Scientist: The target is an exonuclease domain-containing protein from Saprospiraceae, possibly just one domain of it: MNYIILDLEATCWQGNAMDRNSEIIEIGAYRVNGYREWIDKFQSFVRPVEHPRLSTYCTDLTGITQQQVNKAKTFEHIFPLFEDWYYSLDGPHLMCTWGGKDMELIHADCLRHDVDDRFLPGFINLKSQYALLHRLPKEVGLIKALEYTEIEFEGSHHRAIDDAYNTAKLFLHYLDRWQY

The starting design is a 70-residue minibinder: MLYDLFIRVQWEDNGKIKYAYTSFLNFDASGDFEEVLKIVEKEVKEAIELAKKRMKNPKNVEVIVKLEEL

In silico complex, binder last:
């Protein structure tokens, strides 16, 4: 089994009035397996098209600069390359995310760019399962879950590849406990 | 300048071919080529270290690095 631990960063604004307009600006993913081995990773910046100028809130939160996205290729160019990487190794594949918002962002950008979304595999929402596993009264963010599990966060929070890395550490810690 | 970085690590291990495909696409290091080289070095080192941990009885080890200017 190839487990794909995915995280995304997207355009965002202070408050939530613009939330449905968010566009992916960074893709980060790690591939791990059922032997707790780290295989490889995929990382890319993506240029937003409907709101191409990043808000100050977004750049402060993510550390992603306007220059990094201005010259980047758009979602319809990058997503097929992500798909090629996703299926580059033999065997069954399963996508894992911290929450359901990453899949919503992918669906939205597929629609925005007229990209076929038949590729979109089923996925495991680790956020929901973590709360169920520990009988928590509500779901918790990645940082809090790592803290409860006594796993140190490494890298920069709100960078897709670093969040994917830390999500993968948590995923592997509970590898035998998730509902597949 | 924008770059795509692709890294393939491939080896034969106990009669099977093993692969790893690291990608860092669509990036710019603020126009500083020395920063691009630091990124390439970091990614290549990580890819090799991950692959080495999976190697049991390796033969015919290949590491292919492609840096494309976009």
């Amino acid at each position: 089994m190839n487990y794909i631990i995915l995280d995304l960063e997207a355009t965002c604004w202070q408050g939530n009035a613009m939330d449905r307009n968010s566009e992916i600006i960074e893709i980060g993913a790690y591939r791990v397996n059922g032997y707790r081995e780290w295989i490889d990773k995929f990382q890319s910046f993506v240029r937003p098209v409907e709101h191409p100028r990043l808000s100050t809130y977004c750049t402060d939160l993510t550390g992603i600069t306007q220059q990094q996205v201005n010259k980047a290729k758009t979602f319809e160019h990058i997503f097929p390359l992500f798909e090629d990487w996703y299926y580059s190794l033999d065997g069954p594949h399963l996508m894992c995310t911290w929450g359901g918002k990453d899949m919503e962002l992918i669906h939205a950008d597929c629609l925005r760019h007229d990209v076929d979304d038949r590729f979109l595999p089923g996925f495991i929402n680790l956020k929901s399962q973590y709360a169920l596993l520990h009988r928590l009264p509500k779901e918790v963010g990645l940082i809090k879950a790592l803290e409860y599990t006594e796993i140190e966060f490494e890298g920069s929070h709100h960078r897709a590849i670093d969040d994917a890395y830390n999500t993968a550490k948590l995923f592997l810690h509970y590898l035998d406990r998730w509902q597949y | 300048m924008l770059y795509d970085l692709f890294i393939r690590v491939q080896w034969e291990d106990n009669g099977k071919i093993k692969y790893a495909y690291t990608s860092f696409l669509n990036f710019d290091a603020s126009g500083d080529f020395e920063e691009v080289l630091k990124i390439v070095e970091k990614e290549v080192k990580e890819a090799i270290e991950l692959a080495k941990k999976r190697m049991k009885n390796p033969k015919n080890v290949e590491v292919i690095v492609k840096l494309e200017e976009l």

How does it sit on the target?

Colleague: Every structure and binding verdict here comes from prediction, with nothing measured. The binder's second strand pairs with a target strand, its S23 and L25 making backbone hydrogen bonds along the target's K41 to Q43. The binder's first helix adds salt bridges from E43 and E46 to the target's K41.

Scientist: What does the candidate L25V/E43L do?

Colleague: The binder's L25 rests against the target's F42 and L81, while E43 pairs with its K41. The result is a large predicted loss. No reliable pose emerges, perhaps because valine has less reach and leucine cannot form a salt bridge, though their effects cannot be separated.

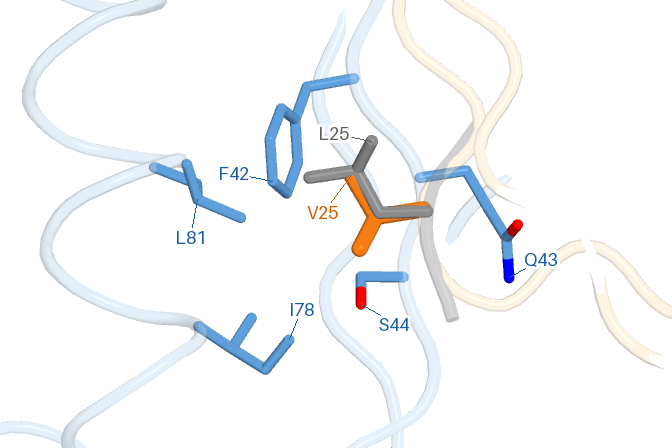
L25V is shown with the old side chain gray, the new one orange, and target residues F42, Q43, S44, I78 and L81 blue. Here and below, any dashes link polar atoms that lie close in one sampled model; some don't hold up in repeat predictions, and the text doesn't count them.

Scientist: And L25E alone?

Colleague: This replaces the same leucine, beside the target's F42 and L81, with an acid. It is predicted to impair binding severely. The binder has no dependable placement, probably because burying a charge against hydrophobic residues is costly.

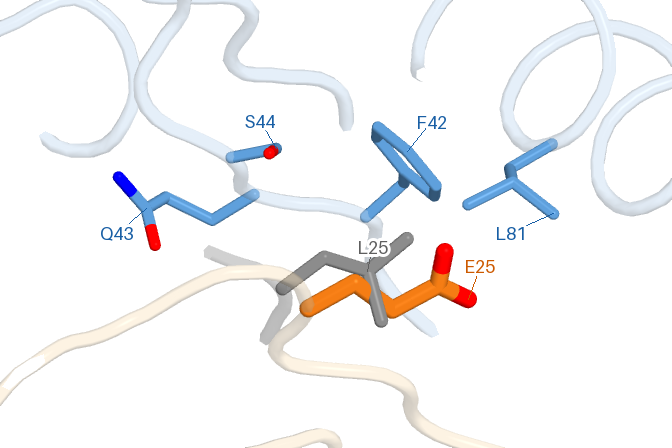
L25E is shown with target residues F42, Q43, S44 and L81.

Scientist: What about K42V/E43P in the first helix?

Colleague: Both sit near the target's K41, K42 as a like charge and E43 as a salt-bridge partner. The calculation strongly disfavors the pair and gives no trustworthy pose. Proline removes the acid and may distort the helix, outweighing any relief from repulsion.

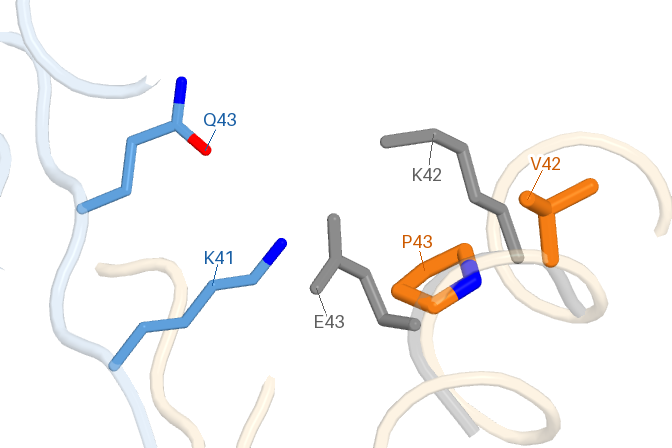
K42V/E43P is laid onto the earlier design's pose, beside target residues K41 and Q43.

Scientist: How does Y19F fare?

Colleague: Y19, on the second strand, leans on the target's L89. Removing its hydroxyl brings a large predicted loss, so the starting design still stands. The pose becomes uncertain, which that packing contact does not explain.

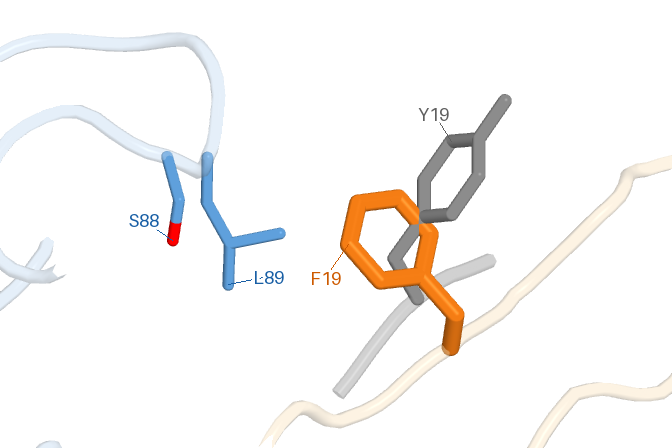
Y19F is shown with target residues S88 and L89.

Scientist: And D28E, farther along that strand?

Colleague: D28 hydrogen-bonds to the target's Q67. The mutation is predicted to improve binding, making this the best design so far. E28 keeps the bond and also packs against Q67, plausibly through its extra methylene. Elsewhere, the binder's D4 gains a salt bridge to the target's K73, while some strand packing disappears.

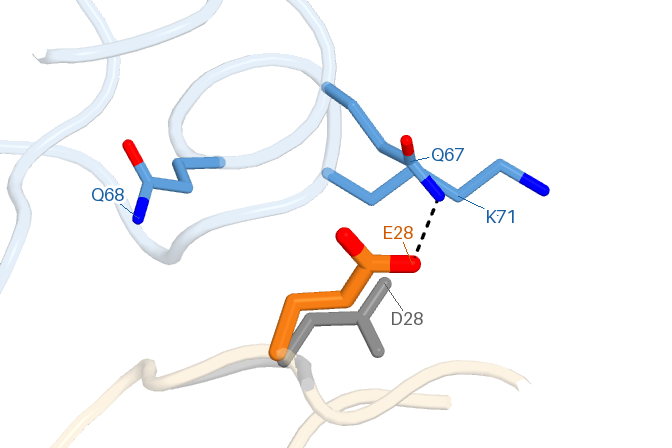
D28E is shown with target residues Q67, Q68 and K71.

Scientist: With E28 carried forward, what does A20V do?

Colleague: The strand residue A20 only grazes the target's I39 and D40. Valine there is strongly disfavored by the calculation. It packs against I39, but the binder loses the D4 salt bridge and the bonds from its Y21 backbone to the target's D40 and W85. The added bulk may nudge the strand out of place.

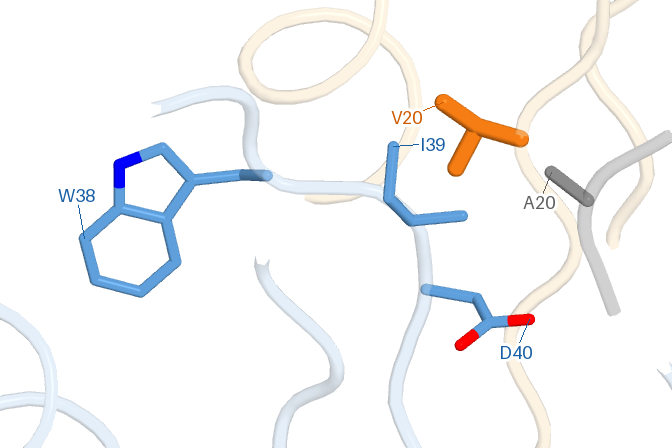
A20V is shown with target residues W38, I39 and D40.

Scientist: What about A20V/T22N?

Colleague: Besides A20, this changes T22, which lies against the target's K41. The predicted loss is large. V20 touches the target's D40, and N22 packs against K41 and bonds to its backbone. However, the binder's Y21 leaves the target's S88 and L89, which may cost more than the new contacts repay.

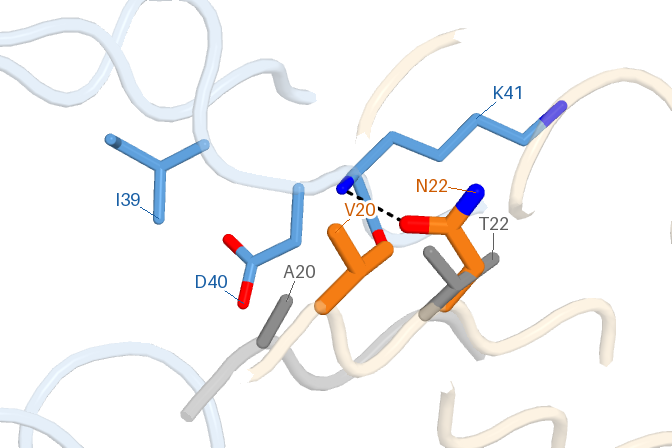
A20V/T22N is shown with target residues I39, D40 and K41.

Scientist: And F24Y?

Colleague: F24, midway along the strand, rests on the target's Q43. Adding a hydroxyl is predicted to impair binding greatly. Y24 keeps that contact, and the binder's N26 gains a hydrogen bond to the target's S44, so the contacts do not account for the loss.

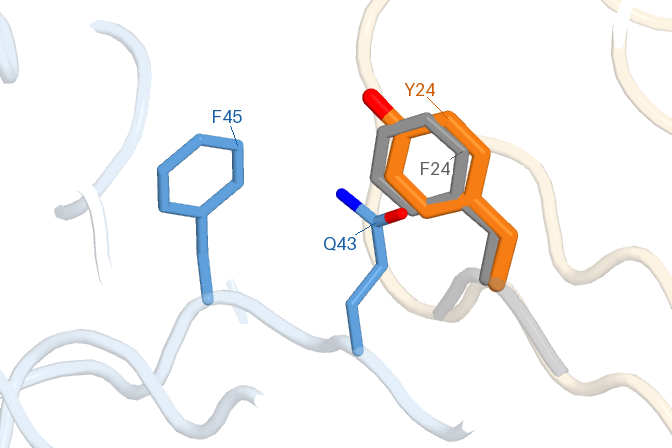
F24Y is shown with target residues Q43 and F45.

Scientist: What happens with Y21R/S23F/L25R/N26D?

Colleague: These span the paired strand. Y21 touches the target's S88 and L89, S23 and L25 pair with its backbone and touch F42, and N26 bonds to its backbone at F45 and K73. The calculation heavily disfavors this candidate, with no settled pose. Crowding at position 23 and charge at 25 are plausible causes, but neither is isolated.

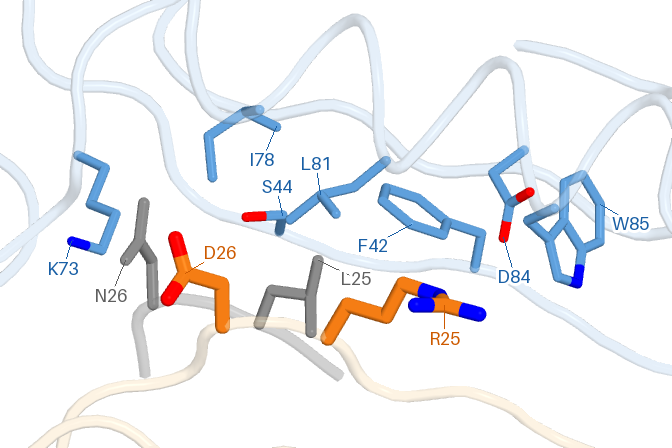
L25R and N26D are shown with target residues F42, S44, K73, I78, L81, D84 and W85.

Scientist: And D4W/L25A/N26F/F27L?

Colleague: D4, on the first strand, pairs with the target's K73. L25 covers the target's F42 and L81, N26 bonds to its backbone, and F27 brushes its F45. Together the mutations give a large predicted loss. No reliable pose remains, perhaps because a salt bridge, hydrophobic bulk and side-chain hydrogen bonds all go at once.

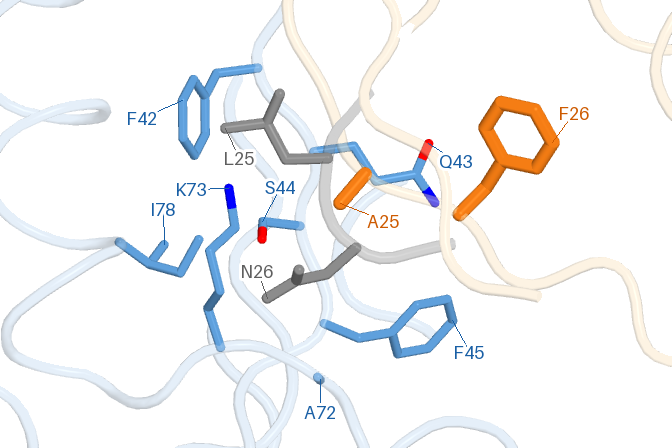
L25A and N26F are laid onto the earlier design's pose, beside target residues F42 to F45, A72, K73 and I78.

Scientist: How about Y19Q/F24Y?

Colleague: In the best design so far, Y19 only skims the target's I39 and L89, and F24 rests on its Q43. This pair is a predicted gain and is carried forward. Both new residues keep those contacts, and the binder's A20 now packs against the target's I39. Since F24Y alone is disfavored, Y19Q appears to make the difference, alone or in cooperation, though the contacts hardly show why.

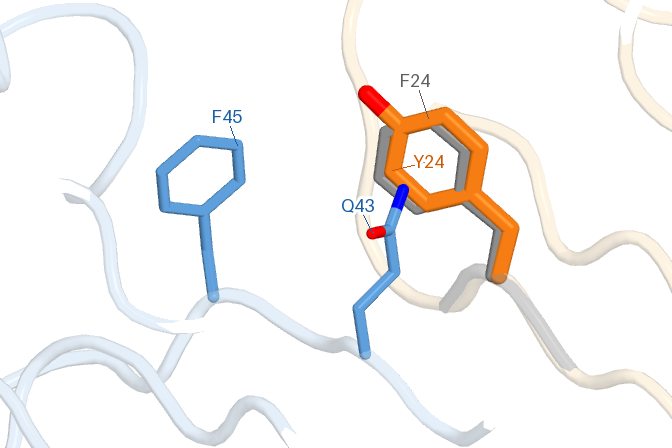
F24Y is shown with target residues Q43 and F45.

Scientist: What does A20V/T22N/S23A/V36A do on that background?

Colleague: A20 touches the target's I39, T22 its K41, and S23 pairs with its backbone at K41 and Q43. V36, in the binder's first helix, has no steady target contact. The calculation favors this candidate, which becomes the best design so far.

The pose shifts. N22 takes over Y21's backbone bonds to the target's D40 and W85 and also bonds to its S88. The binder's Y24 now covers the target's F42, L81 and W85, while L25 moves to its K41. V20 and A23 make only glancing contact, and A36 has no steady partner. The new alignment may explain why A20V/T22N is now accommodated, but no single mutation can take the credit.

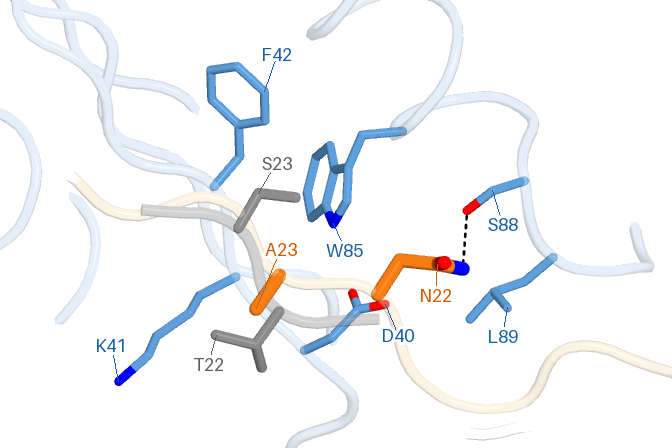
T22N and S23A are shown with target residues D40, K41, F42, W85, S88 and L89.

Scientist: From there, what about Y24R?

Colleague: Y24 covers that hydrophobic patch and pairs with the backbone of the target's Q43. Predicted binding is essentially unchanged, so tyrosine stays. R24 keeps the backbone bond and the packing against the target's F42 and L81, though not W85. Its long aliphatic stem probably stands in for the ring.

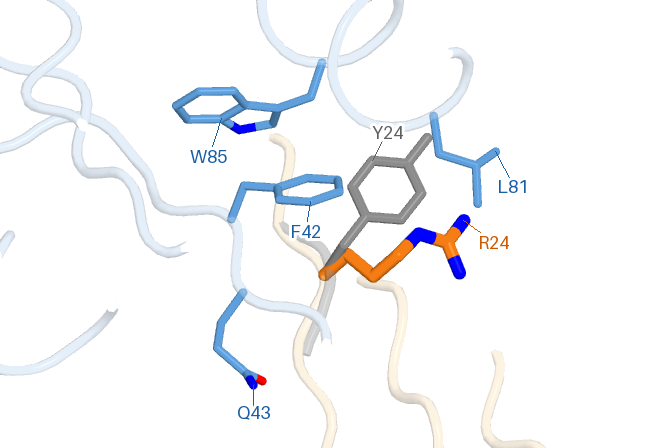
Y24R is shown with target residues F42, Q43, L81 and W85.

Scientist: And E43D/R54P?

Colleague: From the helix, E43 forms a salt bridge with the target's K41, and R54 lies against its I39. The pair is predicted to impair binding sharply, leaving no credible pose. Aspartate may reach the lysine less easily, and proline may disrupt the helix.

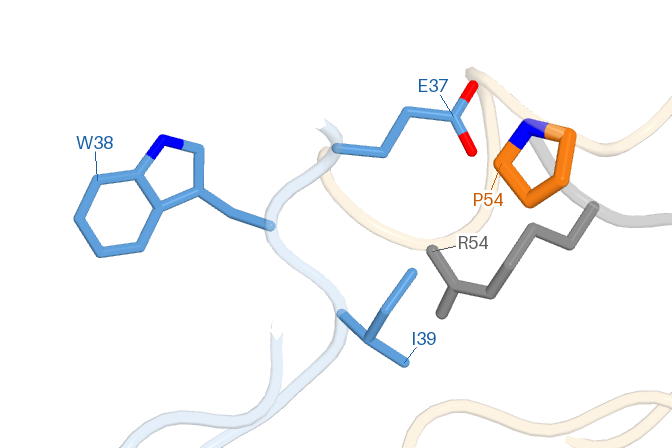
R54P is shown with target residues E37, W38 and I39.

Scientist: How does A23M/Y24K/E43Q/L50F fare?

Colleague: A23 grazes the target's K41, with which E43 pairs. Y24 covers the hydrophobic patch, and the helix residue L50 brushes the target's W38 and I39. A large predicted loss follows, and the placement is unresolved. Losing the ring, neutralizing the acid or adding bulk could each contribute.

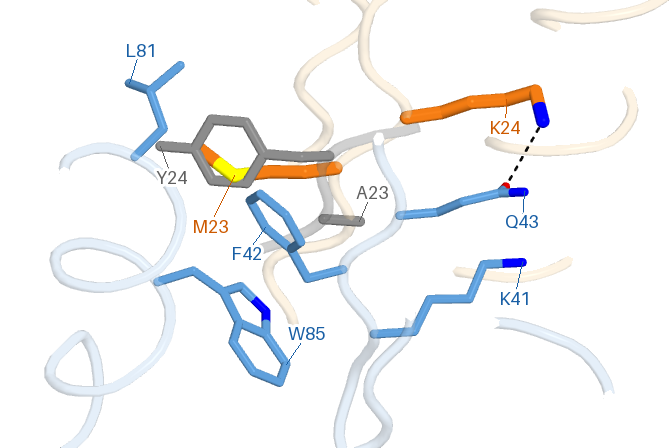
A23M and Y24K are shown with target residues K41, F42, Q43, L81 and W85.

Scientist: What about N22Y?

Colleague: N22 bonds to the target's S88 through its side chain, and to D40 and W85 through its backbone. Tyrosine is strongly disfavored by the calculation. The pose shifts, with Y22 lying against the target's D40 and K41 without those bonds. Some earlier contacts return, including the binder's D4 salt bridge, suggesting that asparagine helps hold the newer alignment.

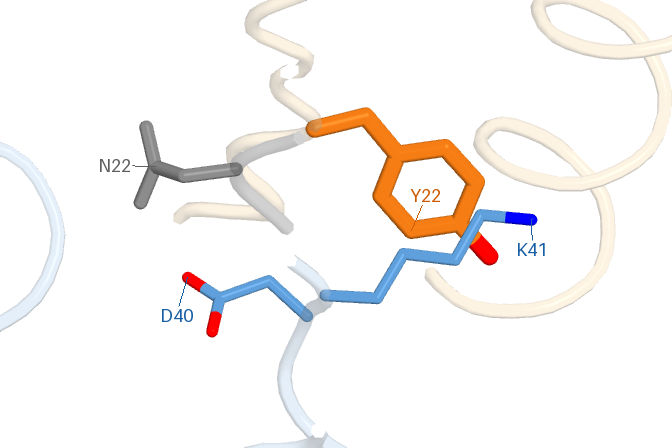
N22Y is shown with target residues D40 and K41, with the old binder laid onto the new pose.

Scientist: And A23D/N26Q?

Colleague: A23 lightly touches the target's K41. N26 packs against the target's S44 and F45 and hydrogen-bonds with both, while its backbone bonds to Q43. This candidate is a large predicted loss, without a dependable pose. Glutamine may overshoot those partners, and aspartate generally suits strands poorly.

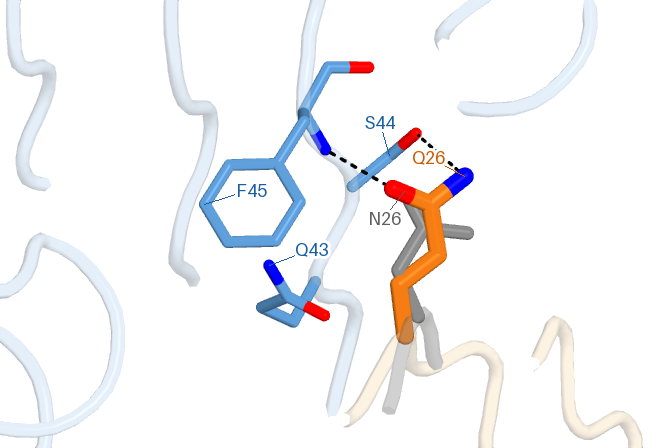
N26Q is shown with target residues Q43, S44 and F45.

Scientist: What does N26E do by itself?

Colleague: It replaces the same asparagine, bonded along the target's Q43 to F45, and is predicted to impair binding severely. No reliable pose emerges. Glutamate is longer and its charged side chain cannot donate a hydrogen bond, so it probably cannot reproduce that network.

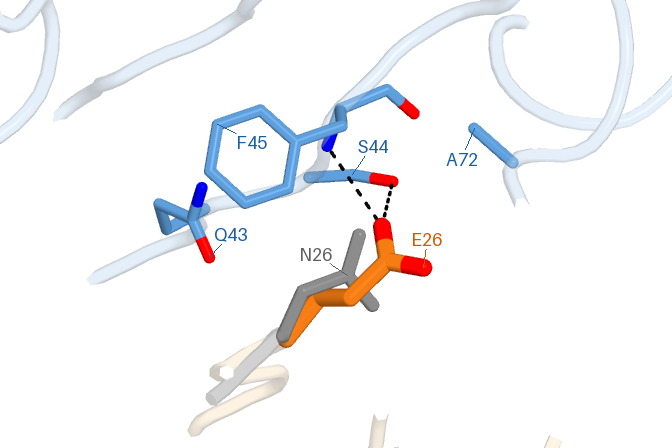
N26E is shown with target residues Q43, S44, F45 and A72.

Scientist: Which design is best overall?

Colleague: The one carrying Y19Q/A20V/T22N/S23A/F24Y/D28E/V36A, a large predicted gain over the start with a confidently modelled interface: MLYDLFIRVQWEDNGKIKQVYNAYLNFEASGDFEEALKIVEKEVKEAIELAKKRMKNPKNVEVIVKLEEL

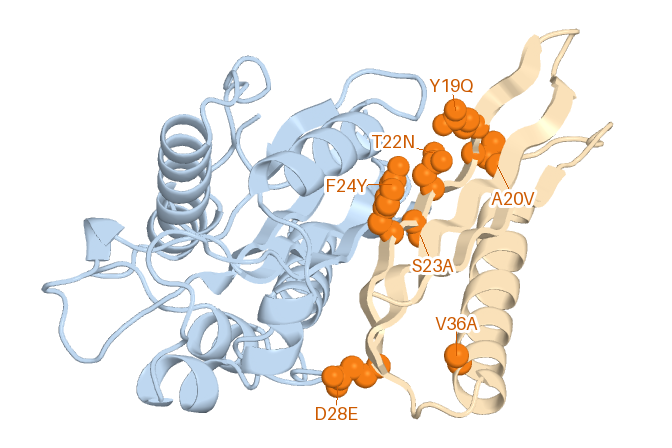
The whole final complex shows the target in pale blue, the binder in pale orange, and side chains that differ from the start as orange spheres.

Scientist: So what does this target want from a binder?

Colleague: The predictions favor a strand paired with the target's backbone around Q43 and held by short amides: N22 beside the target's D40, W85 and S88, and N26 beside its S44 and F45. Between them, binder position 24 needs enough nonpolar surface to cover the target's F42 and L81, which tyrosine or arginine's stem supplies.

Around that strand, the favored design sets the glutamates E43 and E46 against the target's K41, and E28 against its Q68. The binder's L2 packs against the target's F45, while Y21 and R54 cover its I39.

The predictions argue against tyrosine at 22, glutamate at 26 and an acid facing the hydrophobic patch. Helix prolines and replacements of E43 also look unfavorable, though they appear only alongside other mutations. Context matters too, since A20V and F24Y are each disfavored alone yet both belong to the most favored design.